# Fitting a minibinder to a helical surface of uridine kinase

Target, uridine kinase from Bacillales: MLCLQQVTNEIMKLYCSSDRRERPFIVAIDGLGGAGKTTFVKELVSMLENACTIHVLHIDDYIVESEKRYNTGYEEWYEYYYLQWDIAYIKYCFSKIHKDYQKLTLPFYNRETNTIINKQRVFPPNSILLIEGVFLQRHEWEQFYDYTVFLECSLEIRKERVLKRDSYIGDELAIMKKYKQRYWMAEQYYLEKESPLQKANIIWQSANISDY

Starting design, a 66-residue minibinder: LLEIIFSFLDAVEKNGGKITPASLREFRRKMKEYYKKEFGGDFDDDAFDDFFYKIFELILEYLKNR

A model of the two together, with the target as the first chain:
């Protein structure tokens, strides 16, 4: 079982040994919904930020407007896997990071207004870029990562987190139906289509993460 | 040994308190030269990496608490 320090050491070993002089070192933190990616990223940043220049990109900040990803006529899992992001445009954005562009305009999704706001981000060559999110190892994007971590967490634990988080909002049966039809079906599709557990450099077990 | 570590920490200070790939690569090179002179053998690369990254863990903790 790998500990977080061992993952940190692997990242630093590759960061040190790479001939990447004109772009950041890119680490993908992949995992299914509720796998503990936010906590993992927070702890990884805490270990590195005082020693290295670290930038974090949360892929969920770059989803499309709701009209393009809900009530489209497609099944909900298809909307979540294929329509939640402009996959081709994000591929283009990742390719620009590789071409030594110091300034990159990213289409930030504003949840309060349901609009896209173009924001400039800077990713210096002597930095580590952590990209965190779901479905990161889709074949359109995976070529751009220098190192990939997949956070594995059982569906039962992830299900408990979702139900506790959303229980104050609505009917538990309706929440469960939505999660099954939209999120868990898309996740199963991802696992079958892209085999992220076989492709990741490291599988990190998110076992026994309590609610505290 | 300490001289190599303090030289690296000085380089980190000169780089705005941040480790760069170049500074880390030079530190590792100097530590490998030290390790070879003290313990011998180029064929112990795995043992050297264990030694180096245990020291590096302490450096990261020092930099975190600074």
């Amino acid at each position: 079982m790998l500990c977080l320090q061992q993952v940190t050491n692997e990242i630093m070993k590759l960061y040190c040994s790479s001939d990447r002089r004109e772009r950041p070192f890119i680490v993908a933190i992949d995992g299914l919904g509720g796998a503990g990616k936010t906590t993992f990223v927070k702890e990884l940043v805490s270990m590195l930020e005082n020693a290295c220049t670290i930038h974090v990109l949360h892929i969920d900040d770059y989803i499309v407007e709701s009209e393009k990803r809900y009530n489209t006529g497609y099944e909900e899992w298809y909307e979540y896997y294929y329509l939640q992001w402009d996959i081709a445009y994000i591929k283009y954005c990742f390719s620009k990071i590789h071409k030594d562009y110091q300034k990159l305009t990213l289409p930030f999704y504003n949840r309060e207004t349901n609009t896209i706001i173009n924001k400039q981000r800077v990713f210096p060559p002597n930095s580590i870029l952590l990209i965190e999110g779901v479905f990161l190892q889709r074949h359109e994007w995976e070529q751009f990562y220098d190192y990939t971590v997949f956070l594995e967490c059982s569906l039962e634990i992830r299900k408990e987190r979702v139900l506790k988080r959303d229980s104050y909002i609505g009917d538990e049966l309706a929440i469960m139906k939505k999660y099954k039809q939209r999120y868990w079906m898309a996740e199963q599709y991802y696992l079958e289509k892209e085999s992220p557990l076989q492709k990741a450099n490291i599988i990190w077990q998110s076992a026994n993460i309590s609610d505290y | 040994l300490l001289e190599i570590i303090f030289s690296f920490l000085d380089a980190v200070e000169k780089n705005g308190g941040k480790i760069t790939p170049a500074s880390l690569r030079e530190f590792r090179r100097k530590m490998k030269e030290y390790y070879k002179k003290e313990f011998g053998g180029d064929f112990d690369d795995d043992a050297f990496d264990d030694f180096f990254y245990k020291i590096f863990e302490l450096i990261l903790e020092y930099l975190k608490n600074r």

The site lay mainly on two helical stretches of the target, one running from L4 to S17 and the other from S46 to A51, with neighbouring loop residues S18, D19, C52, T53 and N126. It offered nonpolar side chains such as M12, C16 and M47 alongside polar and charged ones such as N9, K13 and D19.

All structures and effects on binding described here came from computation, not experiment. Each variant was built from and compared with the reference, meaning the best design up to that point. Edits always refer to the binder.

## Binder helices 2 and 3

The first variant, Y53Q/L63H, replaced two hydrophobic residues of helix 3 with more polar ones. The starting design could not be placed reliably on the target, so neither had known partners. The pair was expected to reduce affinity. Placement remained uncertain, leaving no contacts to explain the result, and the starting design stayed the reference.

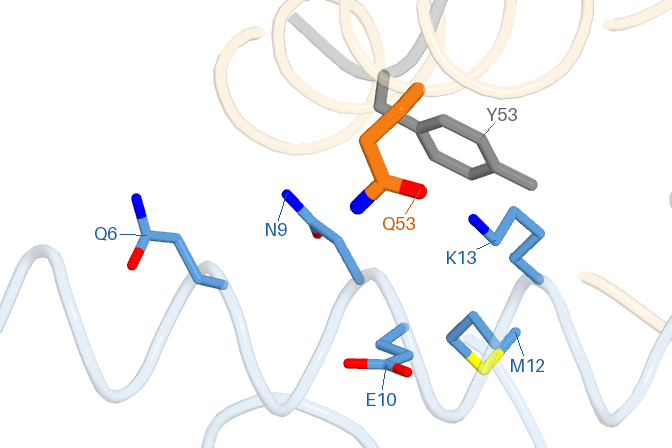
Y53Q near target Q6, N9, E10, M12 and K13, with the old side chain in gray, the new one in orange and target residues in blue. These views use one predicted model apiece and draw its polar contacts as dashes; a bond that most other predictions lack is treated as absent in the text.

L24G removed a side chain from helix 2, again with no dependable picture of what it had touched. This edit was expected to enhance affinity, and it became the reference. The binder now had a defined position, with G24 just grazing target C16. Glycine usually destabilizes a helix, but here the loss of bulk may have let helix 2 approach the target more closely.

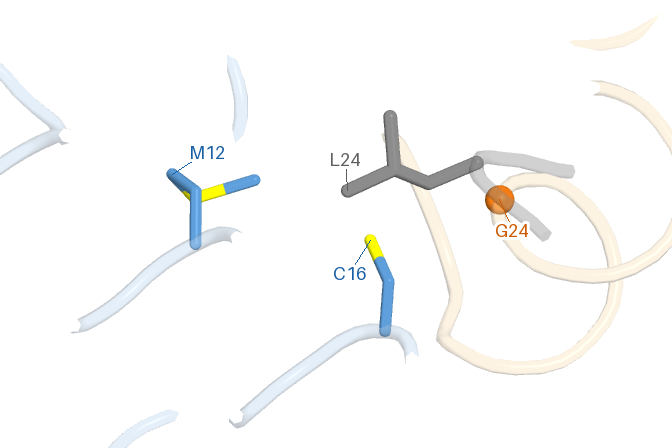
L24G beside target M12 and C16.

E33K reversed the charge of a helix 2 residue that had no lasting contact with the target. Predicted affinity hardly moved, and the edit was not kept. The lysine found no partner either, which probably explained why the charge mattered so little.

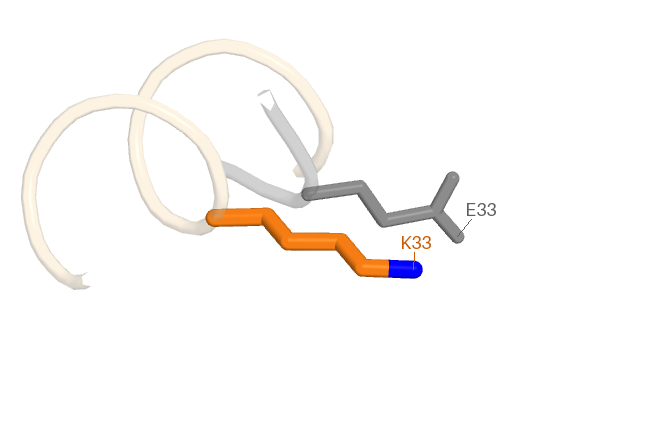
E33K, with no target residue near enough to be drawn.

## Around target N9, M12 and C16

In the reference, binder E57 lay against target N9 and hydrogen-bonded to it, K64 brushed target S46 and N50, and R66 had no consistent partner. E57L/K64S/R66Q changed all three and was expected to reduce affinity, so it was dropped. The binder no longer settled into a reliable position. Leucine could not have kept the hydrogen bond to N9, but its effect could not be separated from the other edits.

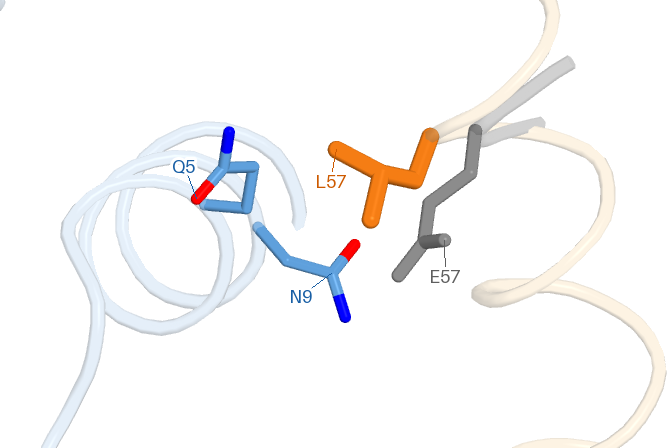
E57L near target Q5 and N9.

F56R/E57A altered neighbours in helix 3: F56, which rested on target M12 and C16, and E57, the partner of target N9. A large reduction in affinity was expected, and the variant was discarded. No dependable placement emerged. A charged arginine was plausibly a poor match for those nonpolar, sulfur-containing side chains, and alanine offered N9 little.

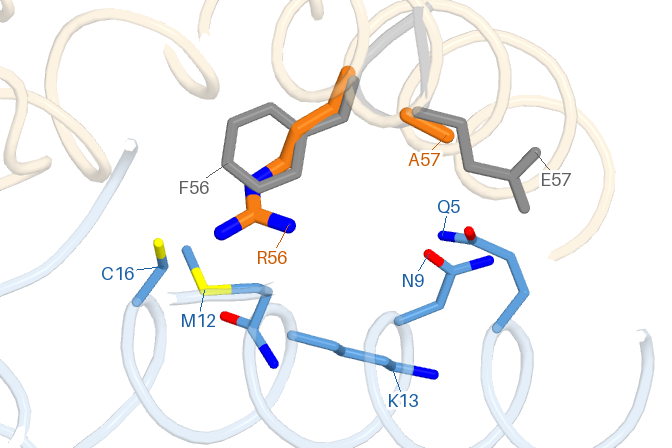
F56R/E57A overlaid on the earlier design's pose, near target Q5, N9, M12, K13 and C16.

P21V/F56S changed the same phenylalanine together with P21, which sat at the start of helix 2 against target Y15 and N126. The pair was expected to reduce affinity sharply and was not retained. Again the binder's position became uncertain. Both replacements of F56 had removed a broad nonpolar ring, suggesting that target M12 favored such cover, although neither was tried alone.

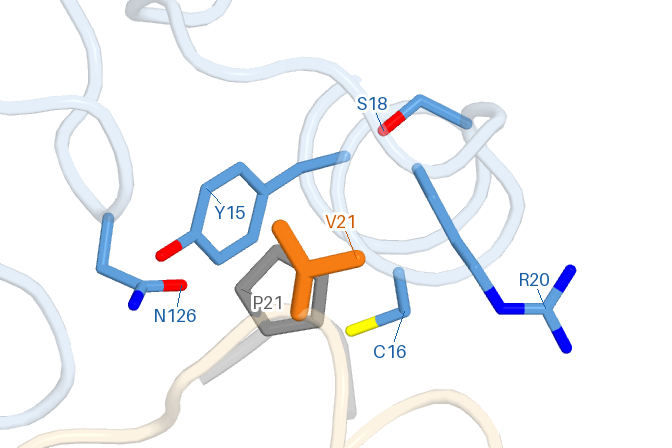
P21V near target Y15, C16, S18, R20 and N126.

## The binder loop and helix 3

Binder K18, in the loop before helix 2, hydrogen-bonded to the backbone of target E49 and leaned on C52. With K18I, affinity was expected to stay about level, so the reference stood. Isoleucine lost the hydrogen bond but touched target A51 as well as C52, while binder R66 gained a hydrogen bond to the backbone of target N50. These changes may have offset one another.

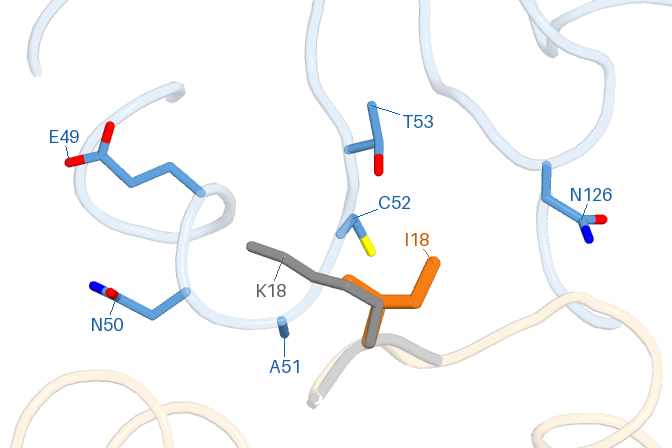
K18I among target E49, N50, A51, C52, T53 and N126.

E57K/L63S reversed the charge facing target N9 and shortened the leucine that covered target A51. The expected result was reduced affinity, and neither edit was carried forward. Without a trustworthy placement, the cause stayed open, though serine would have provided less nonpolar cover for A51.

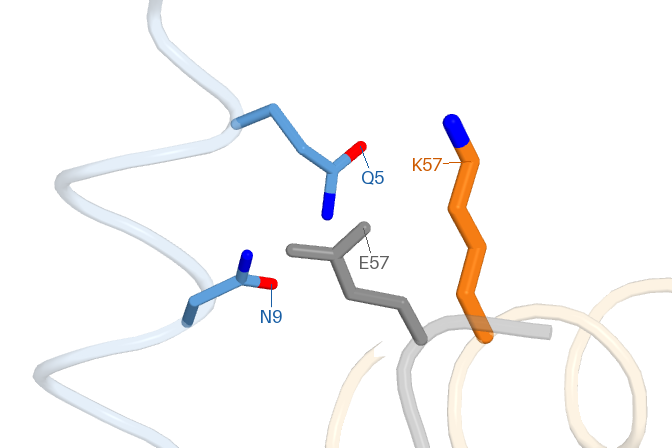
E57K near target Q5 and N9.

T20S/E57Y trimmed a loop threonine that touched target N126 and put an aromatic ring in place of the glutamate at target N9. This variant was expected to enhance affinity greatly and became the reference. Y57 lay across target Q5, T8 and M47, while S20 only skimmed Y15 and C16. Elsewhere, binder K18 reached target A51, P21 reached C16, and R25 hydrogen-bonded to the C16 backbone. The tyrosine probably helped by bridging the two target helices, but the smaller serine may also have let the loop settle.

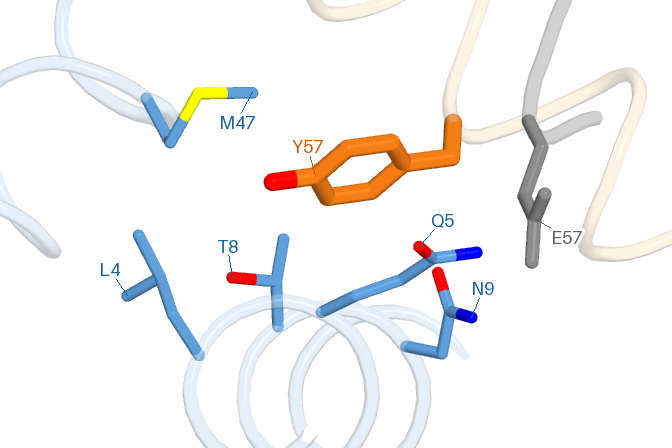
E57Y with target L4, Q5, T8, N9 and M47.

## Across the two target helices

D49E/Y57L/L60R edited helix 3, where D49 formed a salt bridge with target K13, Y57 spanned Q5, T8 and M47, and L60 lightly touched T8, M12, M47, L48 and A51. Affinity was expected to fall steeply, and the variant was set aside. E49 of the binder scarcely reached K13, L57 retained only Q5, and R60 hydrogen-bonded to N9 while lying on M12. Binder P21 also lost target C16, and K64 lost S46. The new hydrogen bond apparently could not repay the lost contacts and the introduction of a charge into largely nonpolar surroundings.

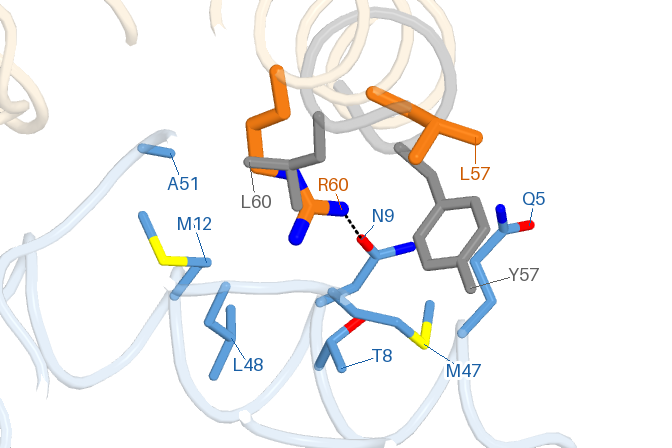
Y57L/L60R near target Q5, T8, N9, M12, M47, L48 and A51.

Binder P21 nestled against target Y15, C16 and N126. R25 touched C16 and S17, hydrogen-bonded to the C16 backbone and formed a salt bridge with D19, while K64 bonded to S46 and rested on S46 and M47. P21K/R25Q/K64R was expected to reduce affinity substantially and was not adopted. K21 kept Y15 and made hydrogen bonds with target R23, P125 and N126, Q25 bonded to the S18 backbone, and R64 kept only M47. Binder Y57 also slipped off T8. Losing the salt bridge and the close fit around C16 may have outweighed the added hydrogen bonds.

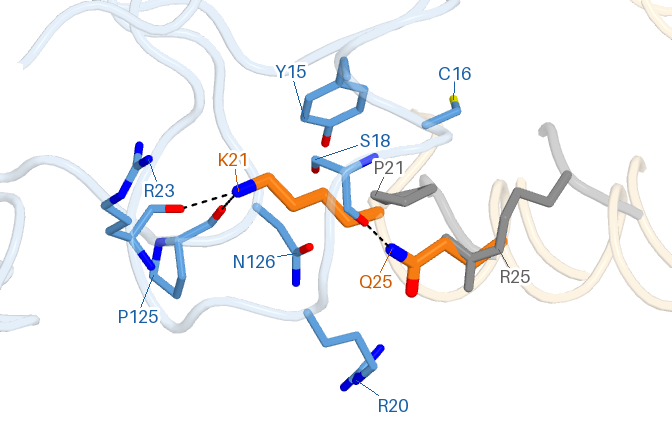
P21K/R25Q near target Y15, C16, S18, R20, R23, P125 and N126.

I19A/Y57F shortened a loop residue that packed against target M12 and A51 and made backbone hydrogen bonds with Y15 and A51. It also removed the hydroxyl from the ring covering Q5, T8 and M47. Together the edits were expected to reduce affinity markedly, and the reference was unchanged. The binder could no longer be placed reliably. Alanine may have left a gap beside M12, though a role for the hydroxyl could not be excluded.

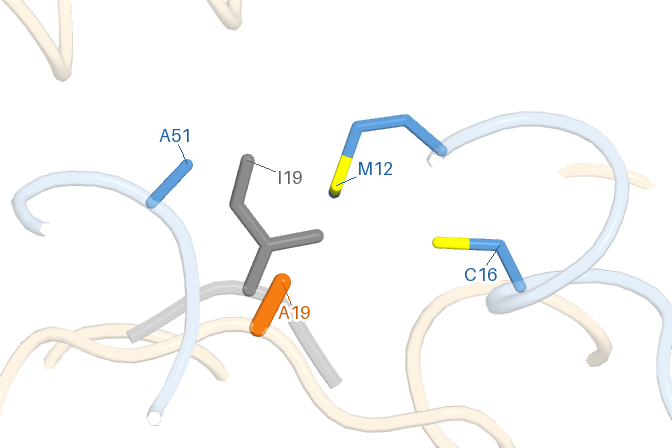
I19A beside target M12, C16 and A51.

## Target M47 and its neighbours

E61N neutralized a helix 3 residue that made only glancing contact with target M47. No appreciable change in affinity was expected, and glutamate was retained. Asparagine was just as marginal a partner, suggesting that neither polar side chain made much use of the methionine.

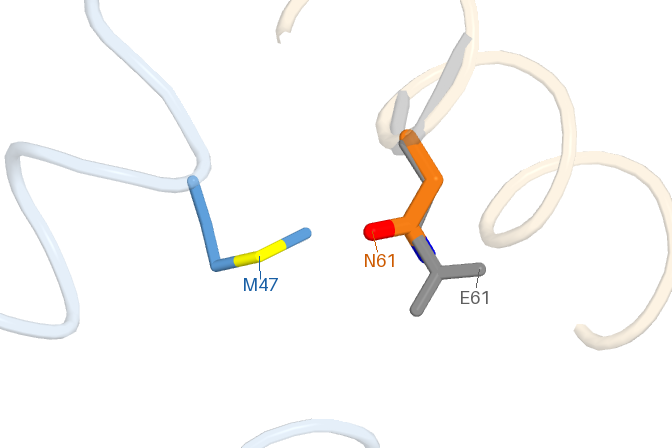
E61N beside target M47.

K14A/Y53D/E61L changed that glutamate along with K14, a helix 1 residue without stable target contacts, and Y53, which lay on target N9 and K13. The combination was expected to enhance affinity and became the reference. L61 packed against M47, D53 touched N9 and hydrogen-bonded to it through the backbone, and A14 remained out of contact. Binder P21 gained target D19, and R28 came against K13 despite their shared positive charge. A nonpolar partner for M47 and an acid near K13 were both plausible benefits, but no edit could be credited alone.

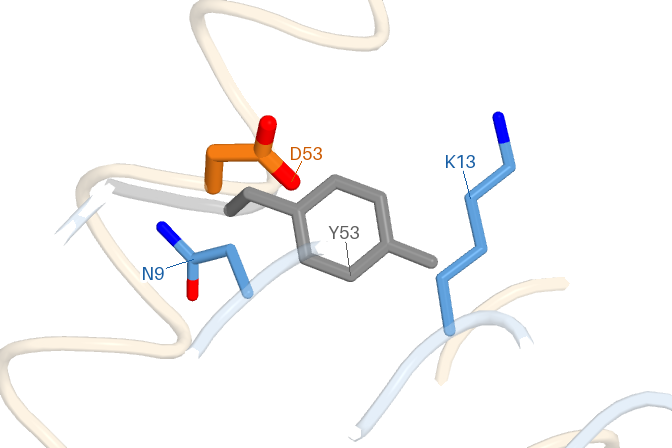
Y53D near target N9 and K13.

I19V/L63V/K64N shortened the residue packed on target M12 and A51, the leucine over A51, and the lysine engaging S46 and M47. It was expected to reduce affinity by a wide margin and was not kept. V19 held its backbone bonds and M12 but lost its packing on A51, which V63 still touched. N64 hydrogen-bonded to the backbone of target S46, M47, N50 and A51. Binder D53 gained a salt bridge to K13, L60 settled on M12, and R28 moved away from K13, while P21 and R25 lost their contacts with target D19. Looser packing and the lost D19 salt bridge may have mattered, but with so much gained, the contacts did not fully explain the result.

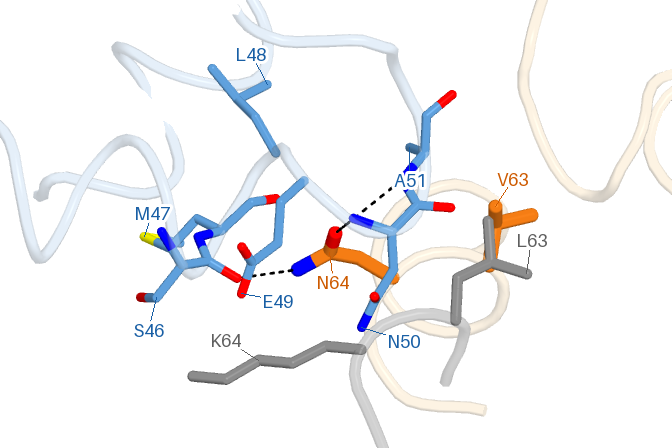
L63V/K64N near target S46, M47, L48, E49, N50 and A51.

## What this target wants from a binder

The best design carried K14A/T20S/L24G/Y53D/Y57 in combination with E61L, where Y57 came from E57Y. It had a confidently modelled interface and was expected to enhance affinity greatly over the start.

Final design: LLEIIFSFLDAVEANGGKISPASGREFRRKMKEYYKKEFGGDFDDDAFDDFFDKIFYLILLYLKNR

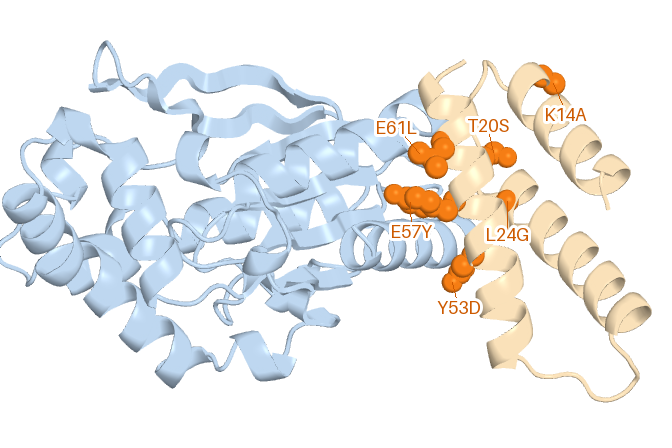
The whole final complex, with the target in pale blue, the binder in pale orange and side chains that differ from the start as orange spheres.

The predictions favored nonpolar cover across both target helices: binder I19 and F56 on M12, I19 and L63 on A51, and Y57 and L61 on M47. Near target Y15 and C16, they favored a compact P21 and glycine in place of leucine at 24. Around this core, binder R25 paired with target D19, D49 with K13, and K64 with S46, while D53 met N9. Positions 18 and 33 tolerated the replacements tried.

The predictions argued against shrinking I19 or L63, putting polar or charged residues at 56 or 60, and trading the peripheral salt bridges for extra hydrogen bonds. Those warnings came from combined edits, so they remained inferences about each position.